The target is a MerR family transcriptional regulator from Bacteroidota.

Target sequence: MNQLPIFEENQENLKRYYTIGEVAKLFGVSKSLIRFWEGEFDYLKPAKNSKGDRRFTVHNLEQLKLIYELVKERGFTIEGARLEIRRLQEWEKEKAEVLDQLNKVRAGLEGLKGEL

Starting minibinder sequence: LPQEYYDEMDDFLETTFTTMEPDSAEELLNWFDYDDMSEEEQAEFRAVFREKFEIYREAKRNQ

Modelled complex:
């Protein structure tokens, strides 16, 4: 379930980058907890500017949404959440590989169709 | 200390003690931002946080 305003808006309303303060407000958690999760989850790697300030992309917000759901809503331990994230990433790789094979079959069929 | 600091401490401690097993208060104190606090406020923040940490540790130990 998307409980955050940013995930309910169209792409035209999204900022390129969010500050840690903005992210903390969006998720209803403290900045210290955001920093803690960044340290505990290799999955979440926001860019930093030249001053060391974190700059969160929409992709980073999607990553934080998953962490938040696992930890705050579903009650996972940190290690349990790491494992679940790894499982989901592996599943996404498997889906992408299957899709790539299907596209190769389609391309081959289109080539054959053109010969007929 | 403003109430928001006590609330931040409680949220942080509740989350960390439910999702991991923190080794020490000092390990956790490094995650906080002290830039807006005077030296006196920082000392008070740390002292209060250490006290709260022990309360959470004792509560967890009794589970």
């Amino acid at each position: 379930m998307n409980q955050l305003p940013i995930f309910e808006e169209n792409q035209e309303n999204l900022k390129r980058y969010y500050t840690i303060g903005e992210v903390a407000k969006l998720f209803g958690v403290s900045k210290s907890l955001i920093r803690f999760w960044e340290g505990e989850f290799d999955y979440l790697k926001p860019a930093k500017n030249s001053k060391g300030d974190r700059r969160f992309t929409v992709h980073n917000l999607e990553q934080l949404k998953l962490i938040y759901e696992l930890v705050k809503e579903r009650g996972f331990t940190i290690e349990g959440a790491r494992l679940e994230i790894r499982r989901l990433q592996e599943w996404e790789k498997e889906k992408a590989e299957v899709l790539d094979q299907l596209n190769k079959v389609r391309a081959g069929l289109e080539g054959l169709k053109g010969e007929l | 200390l403003p109430q928001e600091y006590y609330d931040e401490m409680d949220d942080f401690l509740e989350t960390t003690f439910t999702t991991m097993e923190p080794d020490s208060a000092e390990e956790l104190l490094n995650w906080f931002d002290y830039d807006d606090m005077s030296e006196e406020e920082q000392a008070e923040f740390r002292a209060v946080f250490r006290e709260k940490f022990e309360i959470y540790r004792e509560a967890k130990r009794n589970q």

All structures and binding effects described here are predicted by computation, not measured.

The first candidate is T16→F, and predicted binding is reduced. In the starting design, T16 sits on the binder's first helix and rests against target F36. With phenylalanine there, the binder cannot be placed reliably on the target. Aromatic rings often pair well, but this spot may lack room for another ring.

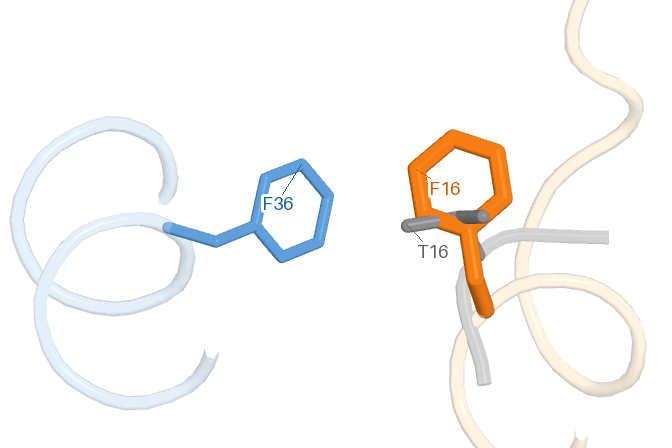
T16→F beside target F36, with the old side chain in gray, the new one in orange and the target in blue. Dashes in these pictures mark polar contacts in a single prediction; some don't hold up in repeat predictions, and the text doesn't count them.

F12→Q + F32→E gives a predicted loss against the start. Binder F12, on helix 1, lies across target S32, L33 and F36, while binder F32, in a loop, leans on target S32. No dependable complex emerges for the variant. Polar side chains probably cover this largely nonpolar patch poorly, though the two effects cannot be separated.

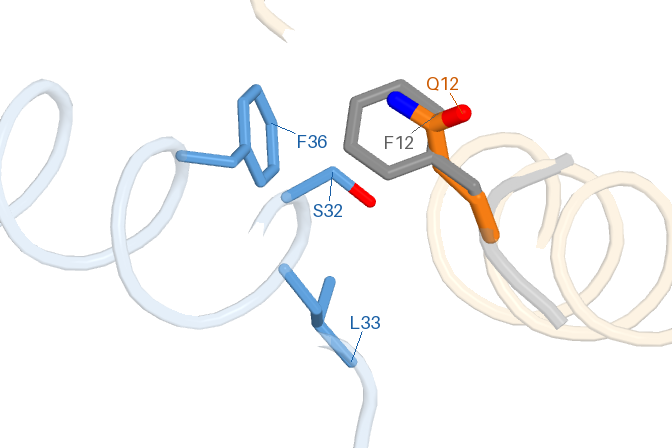
F12→Q laid onto the earlier pose, with target S32, L33 and F36.

T16→Y is expected to hurt, so the start remains the running best. Tyrosine, like phenylalanine, leaves the binding arrangement uncertain. It keeps a hydroxyl group, as threonine does, which suggests that the difficulty beside target F36 is bulk or shape more than lost polarity.

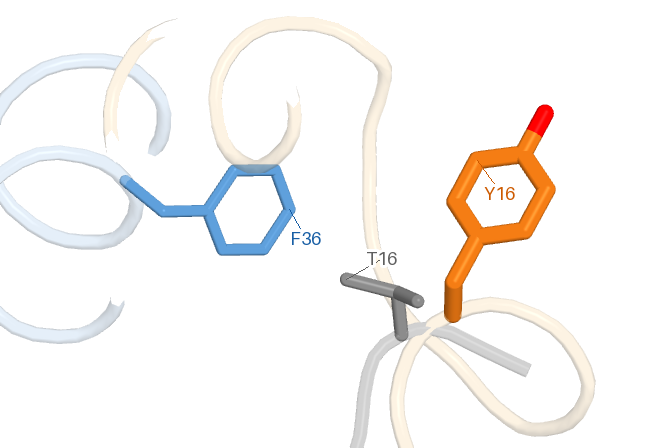
T16→Y superimposed on the earlier pose, next to target F36.

D11→E brings a large predicted gain. On helix 1, binder D11 forms a salt bridge with target K72. Glutamate takes different partners, packing against target V29 and hydrogen bonding to both the backbone and the side chain of target S30. The charge is the same, so the likely advantage is reach: an extra methylene lets the carboxylate meet this target loop. This candidate becomes the running best, and E11 is carried forward.

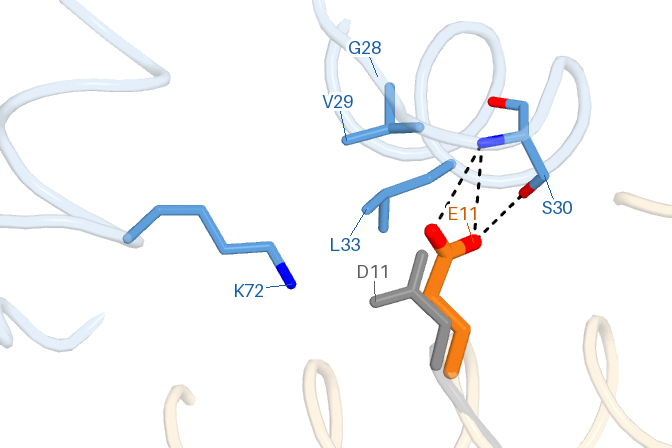
D11→E among target G28, V29, S30, L33 and K72.

With T15→G + D33→L, predicted binding is greatly reduced. Binder T15, on helix 1, touches target L33 and hydrogen bonds to target K72, whereas the binder's loop residue D33 only grazes target K31 and R35. The variant has no trustworthy placement. Glycine removes the side chain and tends to loosen a helix, and leucine takes away a negative charge near basic residues. Either could contribute.

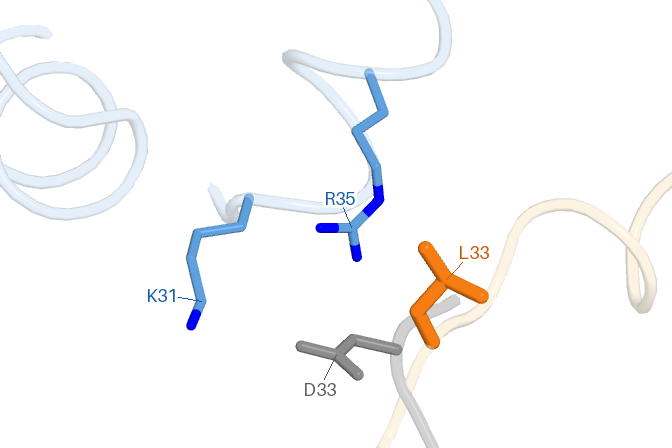
D33→L laid onto the earlier pose, near target K31 and R35.

For T15→Y + W31→H, the predicted effect is strongly negative. In the running best, W31 on helix 2 spreads over target R35, F36 and G39 and makes a backbone hydrogen bond with R35. Histidine offers much less surface, and tyrosine may be too large for threonine's place by target L33 and K72. Both ideas are inferences, since the new complex is too uncertain to inspect.

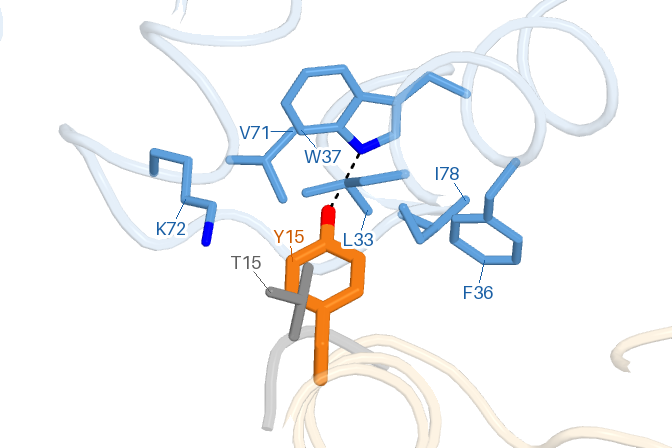
T15→Y with target L33, F36, W37, V71, K72 and I78.

E8→R + F12→M produces a large predicted loss. Binder E8, on helix 1, sits against target S30 and hydrogen bonds to target S32, beside the patch that binder F12 covers. The variant finds no well-defined position. Arginine reverses the charge and replaces a hydrogen bond acceptor with a donor, a more drastic change than exchanging one hydrophobic residue for another, but neither substitution is tested alone.

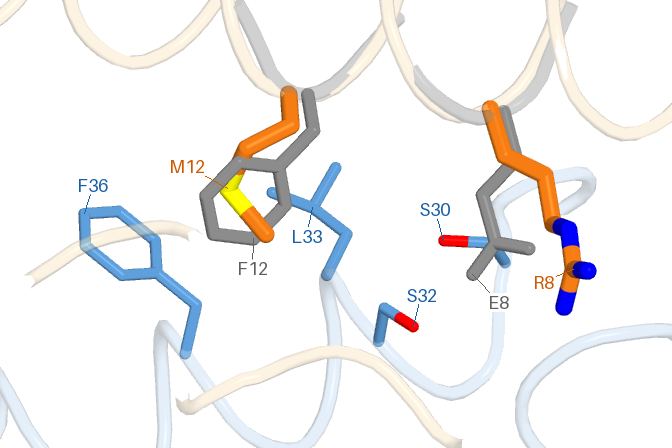
E8→R and F12→M facing target S30, S32, L33 and F36.

Next comes T19→L + W31→Y, for which predicted binding is reduced. Binder T19, on helix 1, contacts target V71, T77 and I78, and its backbone hydrogen bonds to that of I78. Leucine keeps V71 and I78 but loses T77 and the backbone bond. Tyrosine preserves tryptophan's interactions with target R35 and F36 but no longer reaches G39. Elsewhere, binder D33 gains a salt bridge to target R35, and binder E11 slips off target V29. The new ion pair apparently does not repay these losses.

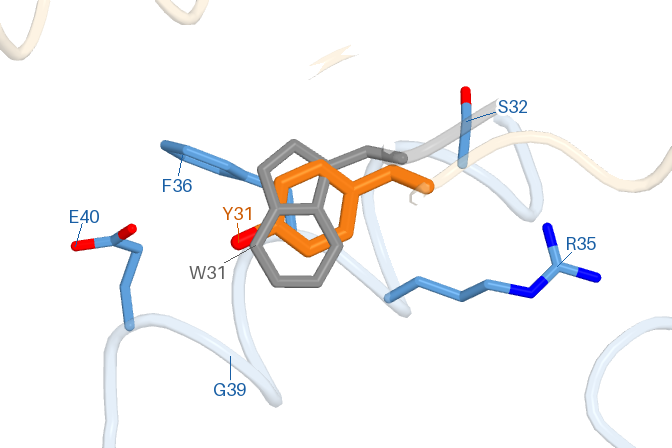
W31→Y alongside target S32, R35, F36, G39 and E40.

F12→N + T19→I is expected to hurt considerably. No reliable bound structure is obtained. Asparagine is short and polar, an unlikely replacement for a ring lying on target L33 and F36. Isoleucine keeps threonine's branching but adds bulk and drops the hydroxyl near target T77 and I78, so both ends of the contact surface may be disturbed.

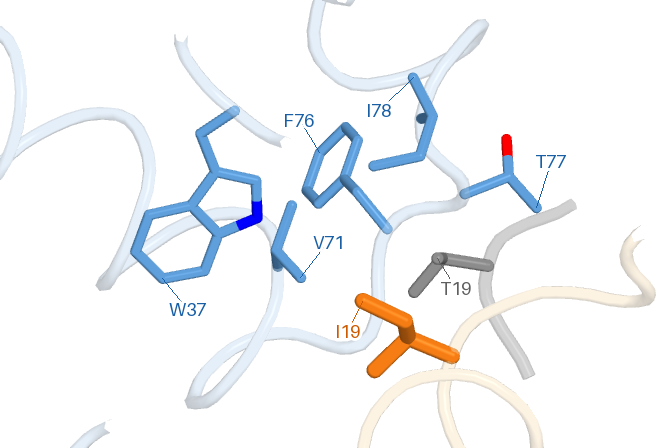
T19→I surrounded by target W37, V71, F76, T77 and I78.

A large predicted loss also follows E8→T + T19→S. Both substitutions shorten a polar side chain, and the binder's placement becomes doubtful. Threonine may not reach target S32 as glutamate does, while serine lacks the methyl group that can pack near target V71 and I78. Staying polar does not seem to be enough.

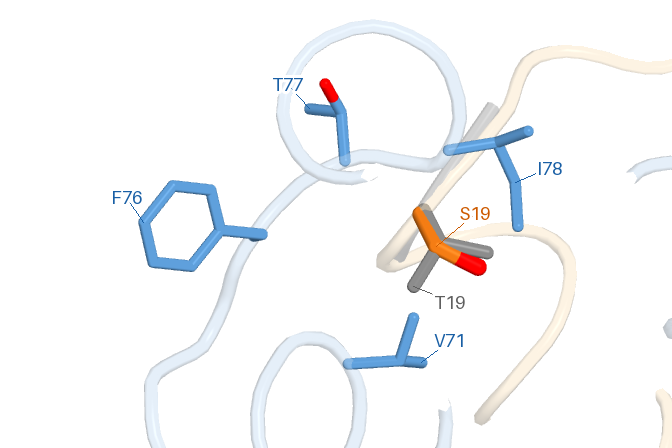
T19→S overlaid on the earlier pose, with target V71, F76, T77 and I78.

The predicted effect of T19→M + M20→T is negative. Binder M19 keeps the backbone bond to target I78 and reaches into a hydrophobic group of target residues, F36, W37, F41, V71 and I78, though it leaves T77. In the adjoining binder loop, position 20 exchanges its contact with target F36 for one with I78. The broader packing at position 19 looks attractive, so the contacts do not readily explain the result.

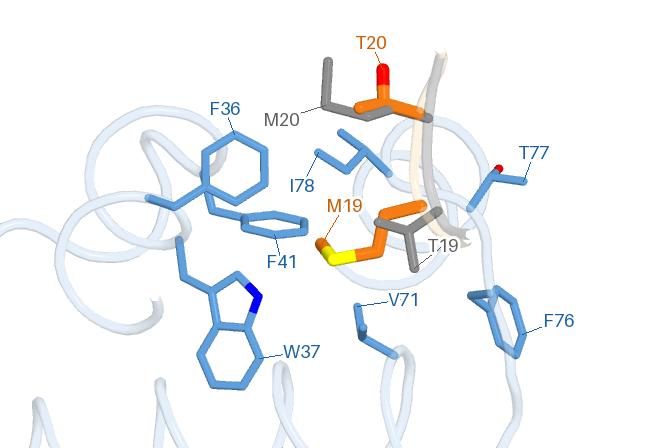
T19→M and M20→T with target F36, W37, F41, V71, F76, T77 and I78.

With F12→M + M20→S, predicted binding is improved. Binder M12 holds on to target S32 and F36 but not L33, and binder S20 only brushes target F36 and I78. The added contacts lie elsewhere: binder E11 now packs against target S30, and binder D33 forms a salt bridge with target R35. Perhaps the two changes let the binder settle a little differently, though neither can take the credit alone. F12→M is evidently tolerable here, which casts suspicion on E8→R in the earlier pairing. Both M12 and S20 pass into the new running best.

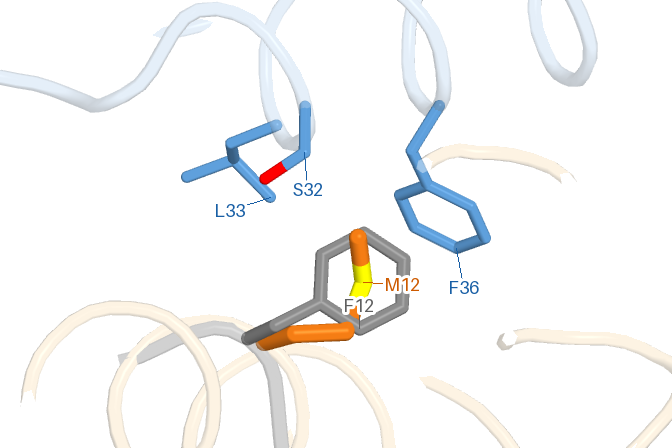
F12→M against target S32, L33 and F36.

T19→W + D33→H leads to a large predicted loss. The running best uses T19 against target V71, T77 and I78, and D33 for the salt bridge to target R35. The variant yields no convincing complex. Tryptophan may crowd the close approach that the backbone bond to I78 requires, and a mostly neutral histidine is a poor partner for arginine.

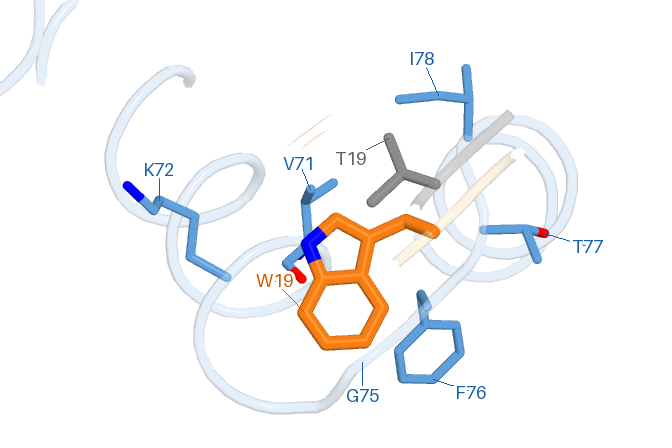
T19→W near target V71, K72, G75, F76, T77 and I78.

Predicted binding is sharply reduced by M12→W + T19→M. Binder M12 had fitted against target S32 and F36, and T19 against the region around target I78, but their replacements cannot be located with confidence. M19 allowed a defined complex earlier, so the bulky indole at position 12 is a plausible culprit. Still, both candidates containing M19 fall behind.

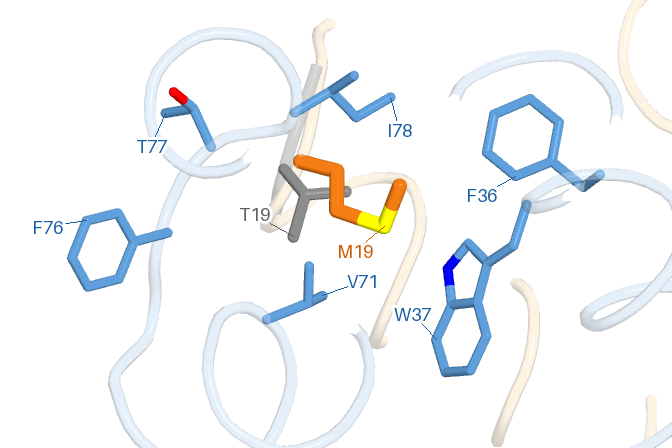
T19→M beside target F36, W37, V71, F76, T77 and I78.

T16→V + S20→M is expected to help. Valine has nearly the shape of threonine, with a methyl in place of the hydroxyl, and it keeps the contact with target F36. Methionine returns to binder position 20 and lies against both target F36 and I78, while binder T19 loses touch with target V71. A more hydrophobic surround for F36, without extra bulk at position 16, could explain the predicted gain, although the share of each substitution is unknown. Both are kept in the running best.

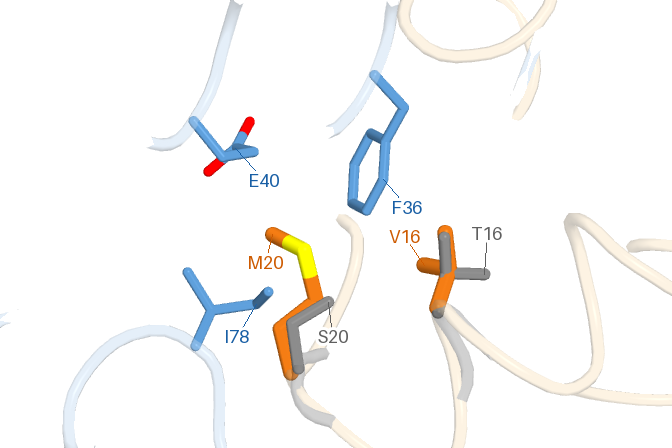
T16→V and S20→M with target F36, E40 and I78.

On its own, E11→W has a strongly negative predicted effect. Binder E11 packs against target V29, S30 and L33 and hydrogen bonds to the backbone and side chain of S30. With tryptophan, the binding mode is unresolved. The indole is much larger and cannot accept hydrogen bonds as a carboxylate does. Taken with the aspartate comparison, this suggests that the site favors both the chemistry and the length of glutamate.

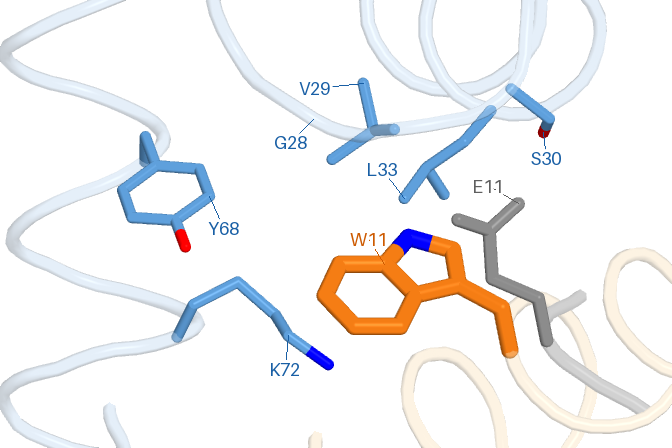
E11→W among target G28, V29, S30, L33, Y68 and K72.

V16→L + F32→S gives a large predicted loss. Binder V16 had rested on target F36 and binder F32 on target S32, and the variant has no credible docked arrangement. Leucine extends farther than valine, recalling the larger residues tried at position 16, while serine strips a ring from the binder's loop. Crowding, lost packing or both may be responsible.

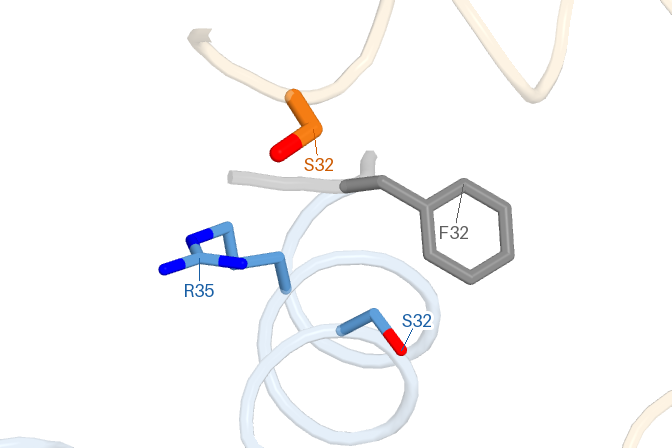
Binder F32→S laid onto the earlier pose, by target S32 and R35.

The best design overall carries D11→E + F12→M + T16→V, with position 20 back at its original methionine. Its predicted binding is greatly improved over the start, and its interface is modelled with confidence.

Final sequence: LPQEYYDEMDEMLETVFTTMEPDSAEELLNWFDYDDMSEEEQAEFRAVFREKFEIYREAKRNQ

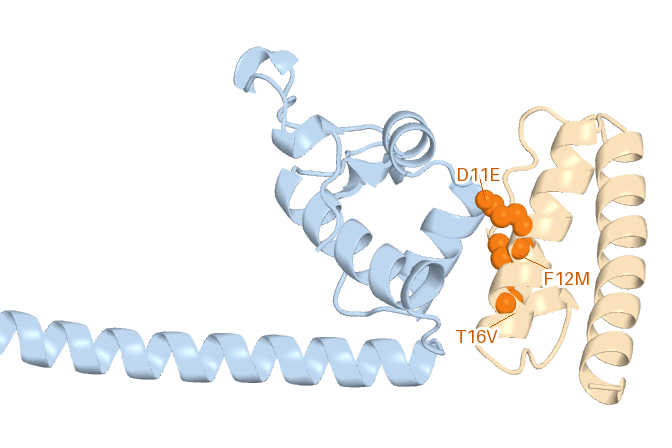
The whole final complex, with the target in pale blue, the binder in pale orange and the side chains that differ from the start as orange spheres.

The predictions favor a binder that surrounds target F36 with hydrophobic side chains of suitable size, here M12, V16, M20, L28 and W31. Binder position 12 accommodates methionine or phenylalanine, and position 16 does best with a small, branched residue. Position 20 seems more forgiving, since serine and methionine each appear in a predicted gain. Binder W31 also covers target R35 and G39, and binder F32 covers target S32. Keeping both rings is favored, though they are only ever replaced alongside another residue.

Around this center, the predictions favor well-placed hydrogen bonds from helix 1. The clearest preference is glutamate at binder position 11, reaching target S30. Binder E8 bonds to target S32, binder T15 to target K72, and the backbone of binder T19 to that of target I78, and every candidate that alters one of these three falls behind.

Single substitutions argue against aromatic rings at binder position 16 and against aspartate or tryptophan at 11. Paired substitutions argue, less directly, against polar residues or tryptophan at 12, leucine at 16, a positive charge at 8 and removal of the acid at 33. On this target, a predicted gain tends to come from a modest adjustment of length or polarity more than from added bulk.